The target is UPF0102 protein EYQ27_14335, from Gemmatimonadota.

Target sequence: MAVSPHHGPHALGRRGEQLAIQYLSAAGWTILAGNYRFGRREVDLVVRRAGLIAFVEVKTRAGDGYGRPEDALTWKKRREIEAVAAEYLVRHPVHEAQIRFDVIAIEVGPDRGVTRLEHIEDAWRPGWR

Starting minibinder sequence: DDEILRKKVREFLEADDFEGALKYLRELAKKPLSSKEARSVRRFYSFILGIVSNDDERRRRSR

All structures here are computed models, and the binding outcomes are predictions drawn from them, not measurements.

Q: Binder F44, in helix 3, rests against target L89 and V90. What's the verdict on F44->L?

A: Favourable: predicted binding improves, and this mutant becomes the parent sequence. Leucine touches the same hydrophobic pair, while binder L13 and E14 gain backbone hydrogen bonds to target R41 and binder R6 loses its bond to target V90. The smaller side chain may let the helices settle better.

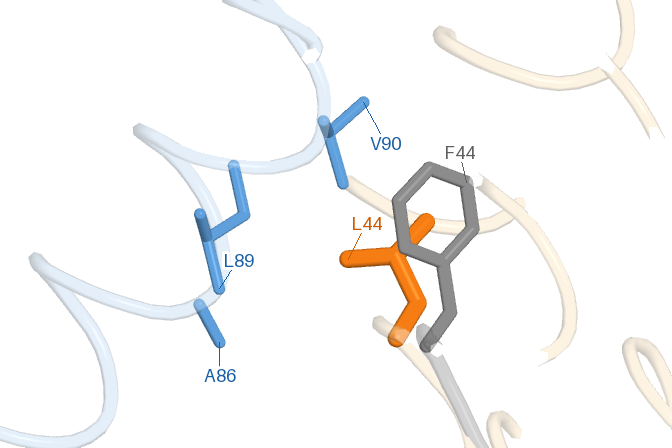
F44->L beside target A86, L89 and V90, with the old side chain gray, the new one orange and target residues blue. Each close-up shows one of several predicted models, with close polar atoms joined by dashes; a bond that most other predictions lack is treated as absent in the text.

Q: Binder R10, in helix 1, forms a salt bridge with target E87; in helix 3, S53 has no lasting contact and E57 grazes target G127 and W128. Do R10->H, S53->R and E57->L undermine the parent sequence?

A: Yes, predicted binding weakens. H10 hydrogen-bonds to target E87, but the salt bridge goes, as do both backbone bonds to target R41. These losses may matter, though no single replacement can be blamed.

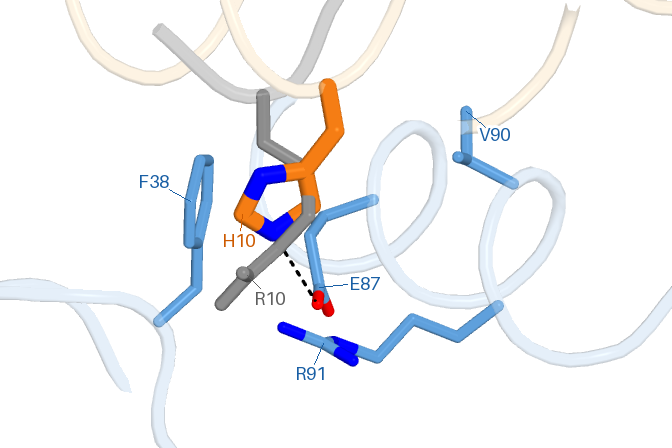
R10->H among target F38, E87, V90 and R91.

Q: Would E57->W, at that glancing contact with target G127 and W128, be preferred over the parent sequence?

A: No; neither is predicted to bind better. Tryptophan finds no stable partner, so its bulk probably goes unused.

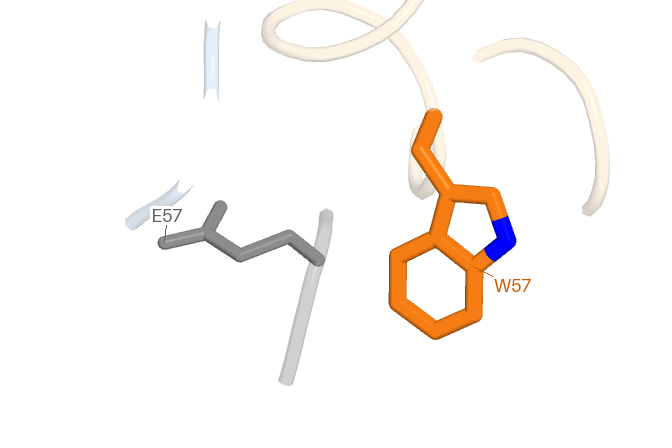
E57->W, with the old binder overlaid on the new pose and no target residue close enough to draw.

Q: In helix 3, binder F47 fills a hydrophobic patch including target A86, L89, I99 and F101, I51 touches target R79 and E82, and E57 is peripheral. Up, down or flat: how do F47->I, I51->L and E57->K affect binding?

A: Down, by prediction. I47 reaches only target E82, L51 adds target A83, and K57 approaches the like-charged target R129. Vacating the patch is the likeliest cost, though it is not tested alone.

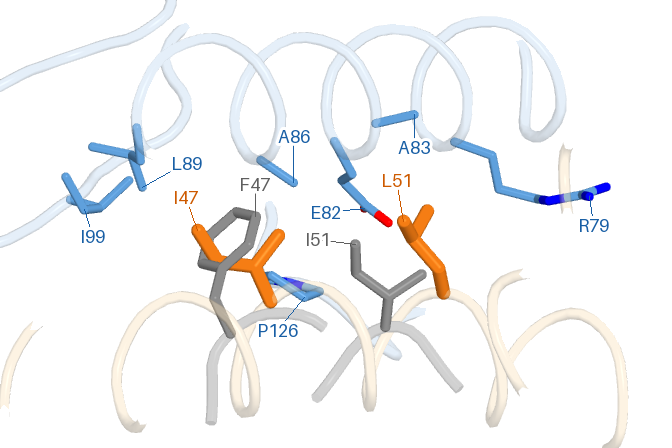
F47->I and I51->L near target R79, E82, A86, L89 and I99.

Q: Would E57->M, replacing the glutamate that skims target G127 and W128, improve on the parent sequence?

A: No, the predicted change is lateral. Methionine makes no lasting contact either, suggesting that this position contributes little.

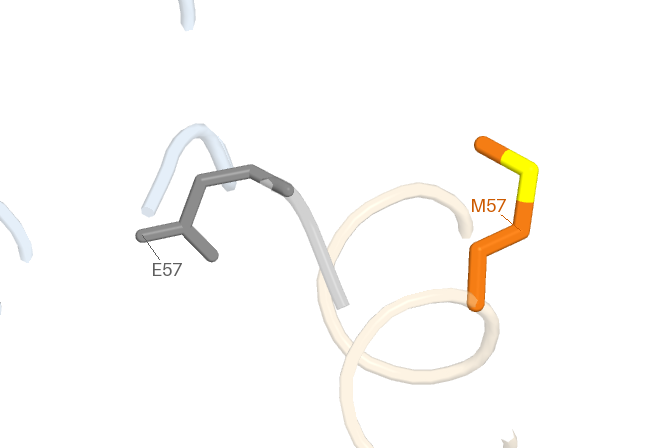
E57->M, with the old binder overlaid on the new pose and no target residue close enough to draw.

Q: Binder R10 touches target E87 and V90, while D56 in helix 3 has no regular partner. What's the verdict on R10->N with D56->Y?

A: Unfavourable, with weaker predicted binding. N10 only brushes the target and Y56 stays unengaged. Asparagine may be too short to preserve the packing, although a cost from Y56 cannot be excluded.

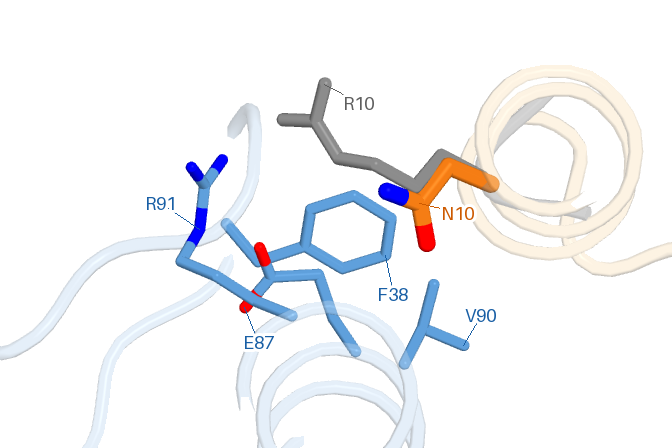
R10->N near target F38, E87, V90 and R91.

Q: Binder R43, in helix 3, hydrogen-bonds to the target backbone at H95 and A97. Does R43->V, with D56->Y away from the interface, undermine the parent sequence?

A: Yes, modelled binding suffers. V43 touches target V94, but its side chain cannot make those bonds. That is a plausible cause, though Y56, still without contacts, again clouds the comparison.

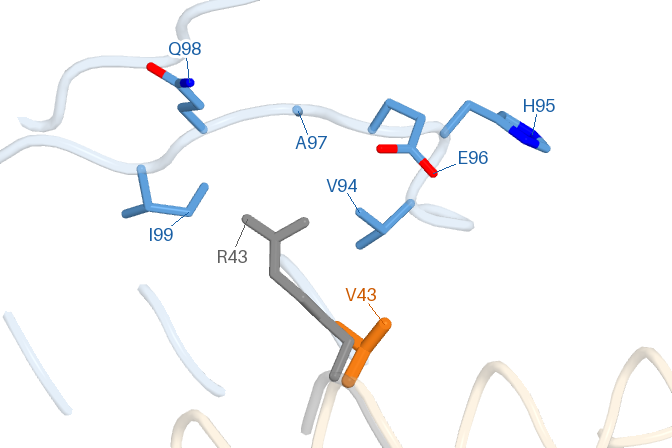
R43->V beside target V94, H95, A97 and I99.

Q: In helix 1, binder R10 pairs with target E87 and E14 meets target F38 and R41; N54 in helix 3 skims target P126 and G127. Would a mutant with R10->M, E14->D and N54->Q be preferred?

A: No; predicted binding is similar. M10 keeps the packing on target E87 and V90, D14 adds a salt bridge to target R41, and Q54 touches target G127. The bridge at position 10 may be dispensable, or the new one may compensate.

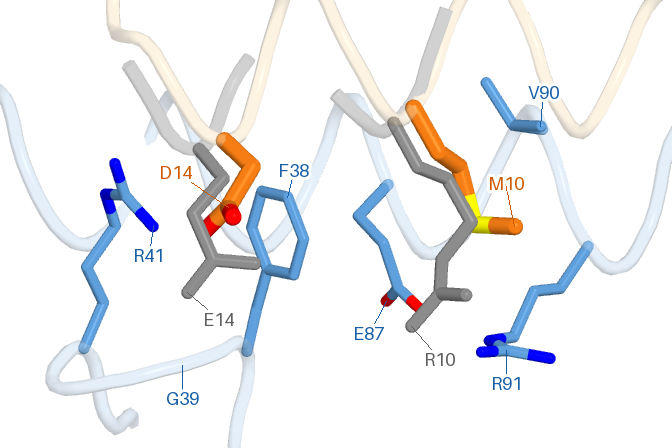
R10->M and E14->D with target F38, R41, E87 and V90.

Q: Binder R61, near the end of helix 3, leans on target W128. Up, down or flat for R61->K?

A: Flat, in the prediction. Lysine lets go of that contact, which apparently adds little.

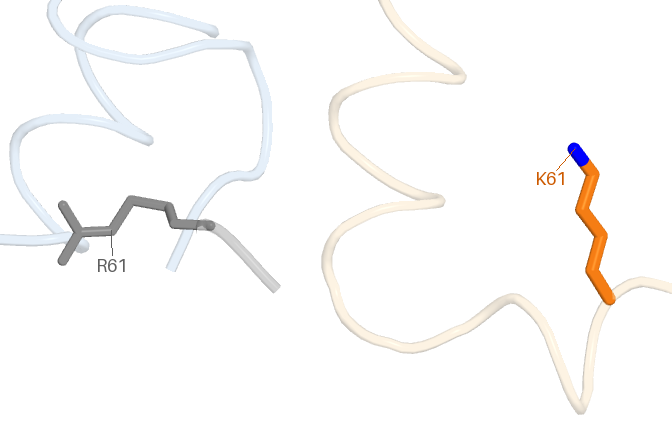
R61->K, with the old binder overlaid on the new pose and no target residue close enough to draw.

Q: Binder R6, in helix 1, touches target V90, and F47 occupies the hydrophobic patch. Would R6->V with F47->V improve the design?

A: No, a predicted setback. The pose shifts; V6 still meets target V90, but V47 retains only target L89. Like isoleucine, valine seems too small to cover the surface the aromatic ring spans.

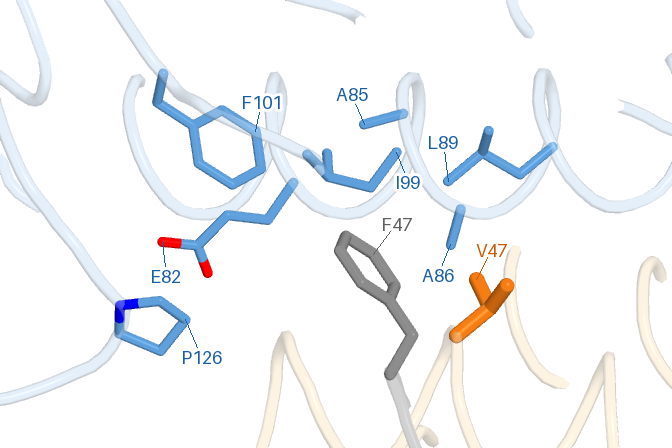
F47->V facing target A85, A86, L89, I99 and F101.

Q: Binder E14 contacts target F38 and R41, and loop residue D16 forms a salt bridge with that arginine. What's the verdict on E14->N with D16->E?

A: Neutral: expected binding is unchanged. E16 keeps the bridge, and N14 adds a hydrogen bond to target R41 as binder L13 loses one. Conserving the charge pair probably helps.

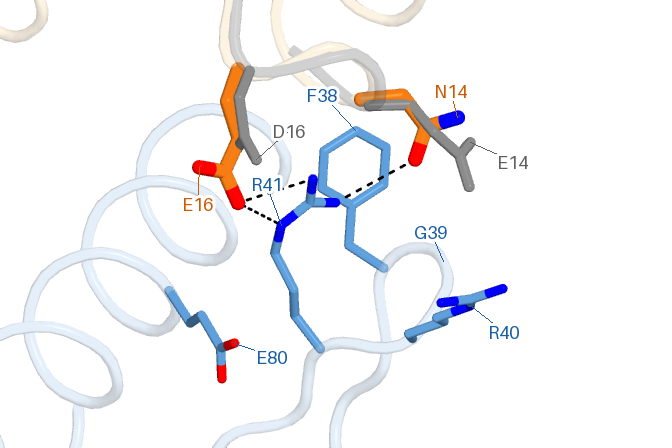
E14->N and D16->E around target F38, R41 and E80.

Q: Binder L28, in helix 2, lies outside the interface, and N54 grazes target P126 and G127. Do L28->Q and N54->G undermine the parent sequence?

A: No, they improve its predicted binding, and both are carried forward. Q28 stays unengaged and G54 just brushes target G127. Binder R6 regains its bond to the backbone of target V90, while the backbone bonds to target R41 disappear. These contacts do not explain the gain.

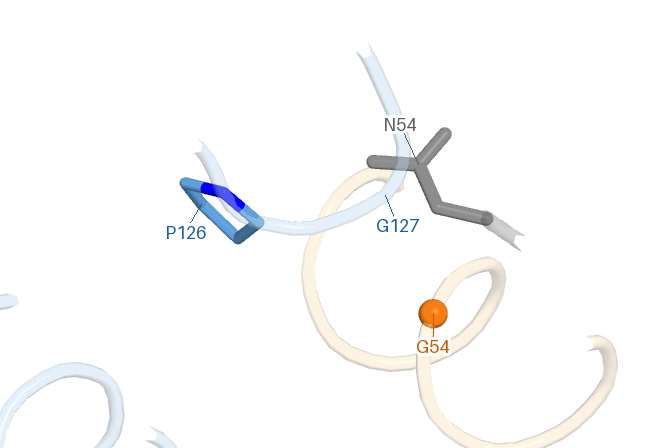
N54->G next to target P126 and G127.

Q: Binder R43 now bonds to the backbone of target A97, and R58 in helix 3 lies against target W75. Would R43->F with R58->H be preferred?

A: No, the parent sequence is predicted to bind better. F43 meets target L89, V94 and I99, and H58 keeps target W75. However, binder R10, L44 and I51 lose packing on target E87, L89 and R79, respectively, perhaps outweighing the ring's contribution.

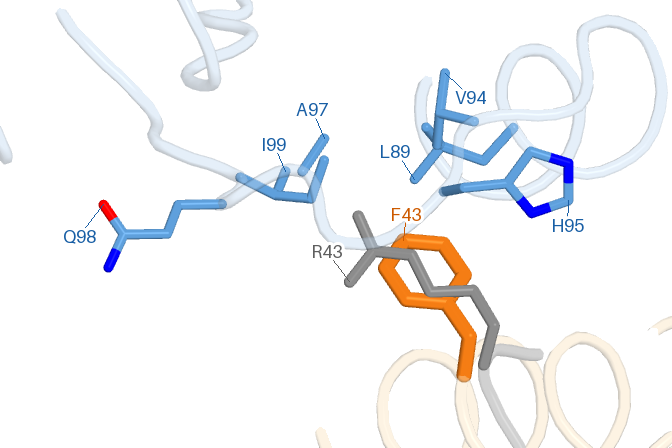
R43->F among target L89, V94, A97 and I99.

Q: Binder R10 pairs with target E87 but sits near the positive target R91; binder R43 holds the backbone of target A97, and binder S53 is unengaged. Up, down or flat for R10->H, R43->F and S53->R?

A: Up, by prediction, making this the parent sequence. H10 hydrogen-bonds to target E87 and nestles against target V90 and R91, plausibly easing repulsion. F43 covers target L89, V94 and I99, now without packing losses elsewhere, and R53 has no stable contact. Each replacement has appeared in a weaker mutant, so the benefit seems to depend on context.

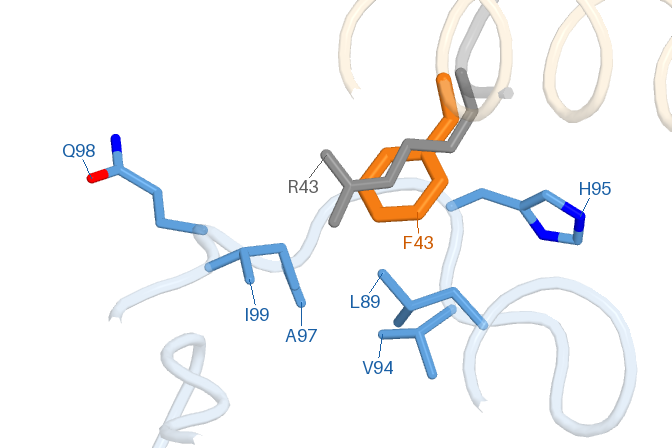
R43->F with target L89, V94, H95 and I99.

Q: Binder H10 bonds to target E87, D16 pairs with target R41, and G50 in helix 3 skims target P126 and G127. Would H10->E, D16->Y and G50->Q improve the design?

A: No, computed binding falls. E10 pairs with target R91 but lies near the negative target E87. Y16 trades its salt bridge for a hydrogen bond and packing, and Q50 touches target P126. Repulsion, the lost bridge and reduced packing on target R79 could all contribute.

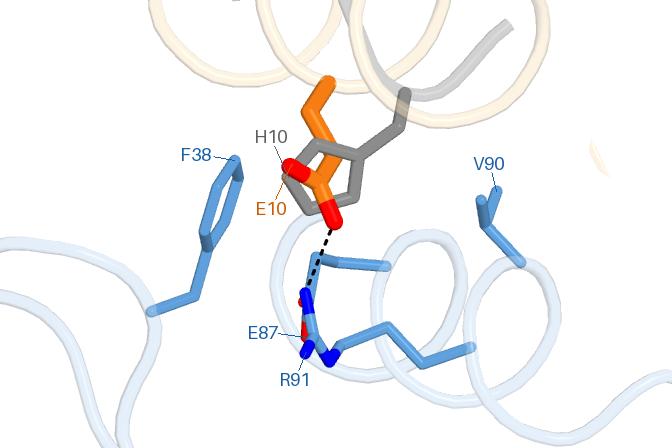
H10->E near target F38, E87, V90 and R91.

Q: Binder R58 touches target W75, close to the like-charged target R79. What's the verdict on R58->H alone?

A: Neutral, with predicted binding about the same. Histidine preserves the contact with target W75, so arginine's charge appears unimportant here.

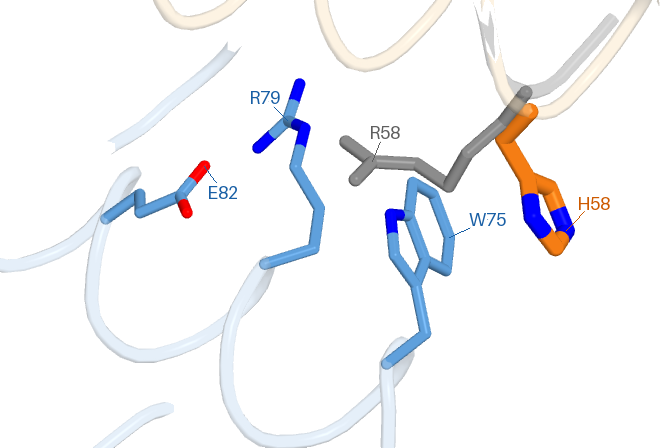
R58->H beside target W75, R79 and E82.

Q: Binder L13, in helix 1, sits among target F38, A86 and E87; F43 covers target L89, V94 and I99; and R61 now touches target R129. Do L13->Y, F43->Y and R61->W undermine the parent sequence?

A: Yes, predicted binding is far weaker. The mutant cannot be placed reliably, so its contacts are unknown. Tyrosine might crowd position 13 or bury a hydroxyl at 43, but both ideas are conjecture.

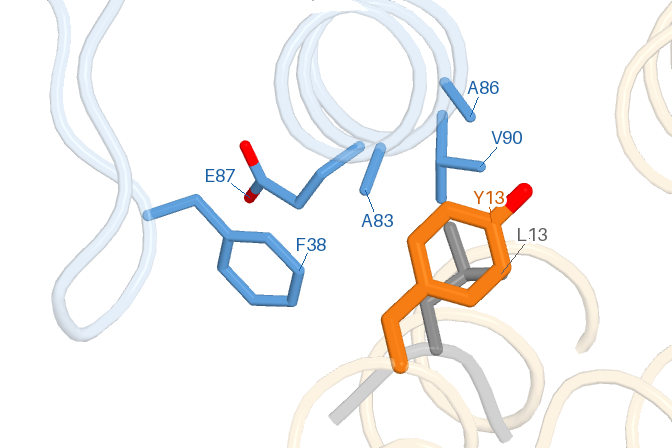
L13->Y with target F38, A83, A86, E87 and V90.

Q: Along helix 3, binder R39 touches target H95, L44 meets target L89 and V90, and G54 grazes target G127. Would R39->T, L44->V and G54->P be preferred?

A: No, the parent sequence is predicted to bind far better. The new residues keep those partners, but binder H10 loses target V90 and R91. Contacts alone hardly explain so large a drop; proline may distort the helix, and beta-branched threonine and valine also suit helices poorly.

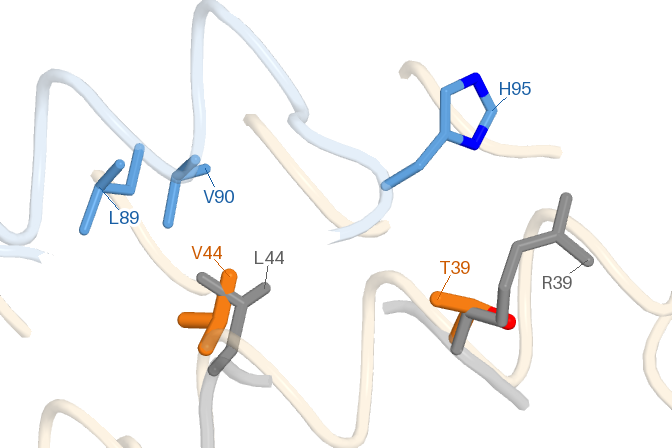
L44->V and R39->T against target L89, V90 and H95.

Q: Binder R39 rests on target H95. Up, down or flat for R39->Y?

A: Flat, as modelled. Tyrosine instead hydrogen-bonds to the backbone of target E96, apparently an even trade.

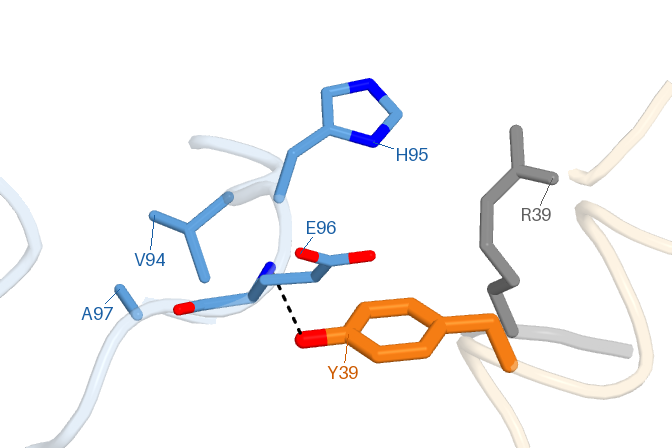
R39->Y beside target V94, H95, E96 and A97.

The best design overall carries R10->H, L28->Q, R43->F, F44->L, S53->R and N54->G. It is predicted to bind far better than the start, with a confidently modelled interface.

Final sequence: DDEILRKKVHEFLEADDFEGALKYLREQAKKPLSSKEARSVRFLYSFILGIVRGDDERRRRSR

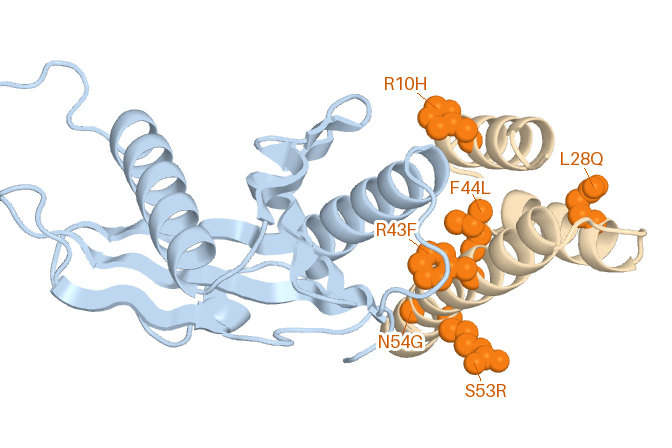
The final complex, with the target pale blue, the binder pale orange and side chains that differ from the start as orange spheres.

The predictions favour a hydrophobic face on binder helix 3: phenylalanine at 47 spanning target A85, A86, L89, I99 and F101, and leucine at 44 against target L89 and V90. F44->L is the only gain traced to a single replacement. Phenylalanine at 43 is favoured in combination with H10 and R53, while Q28 and G54 help as a pair for unclear reasons.

Elsewhere, the better models keep a side chain at binder position 10 that reaches target E87 and V90, leucine at 13 against target F38 and A86, and an acidic residue at 16 for target R41. Binder positions 39, 57, 58 and 61 tolerate the single replacements tried, without predicted gain. With the caution that they come from combined mutants, the predictions argue against small branched residues at 47, asparagine or glutamate at 10, extra bulk at 13 and proline within helix 3.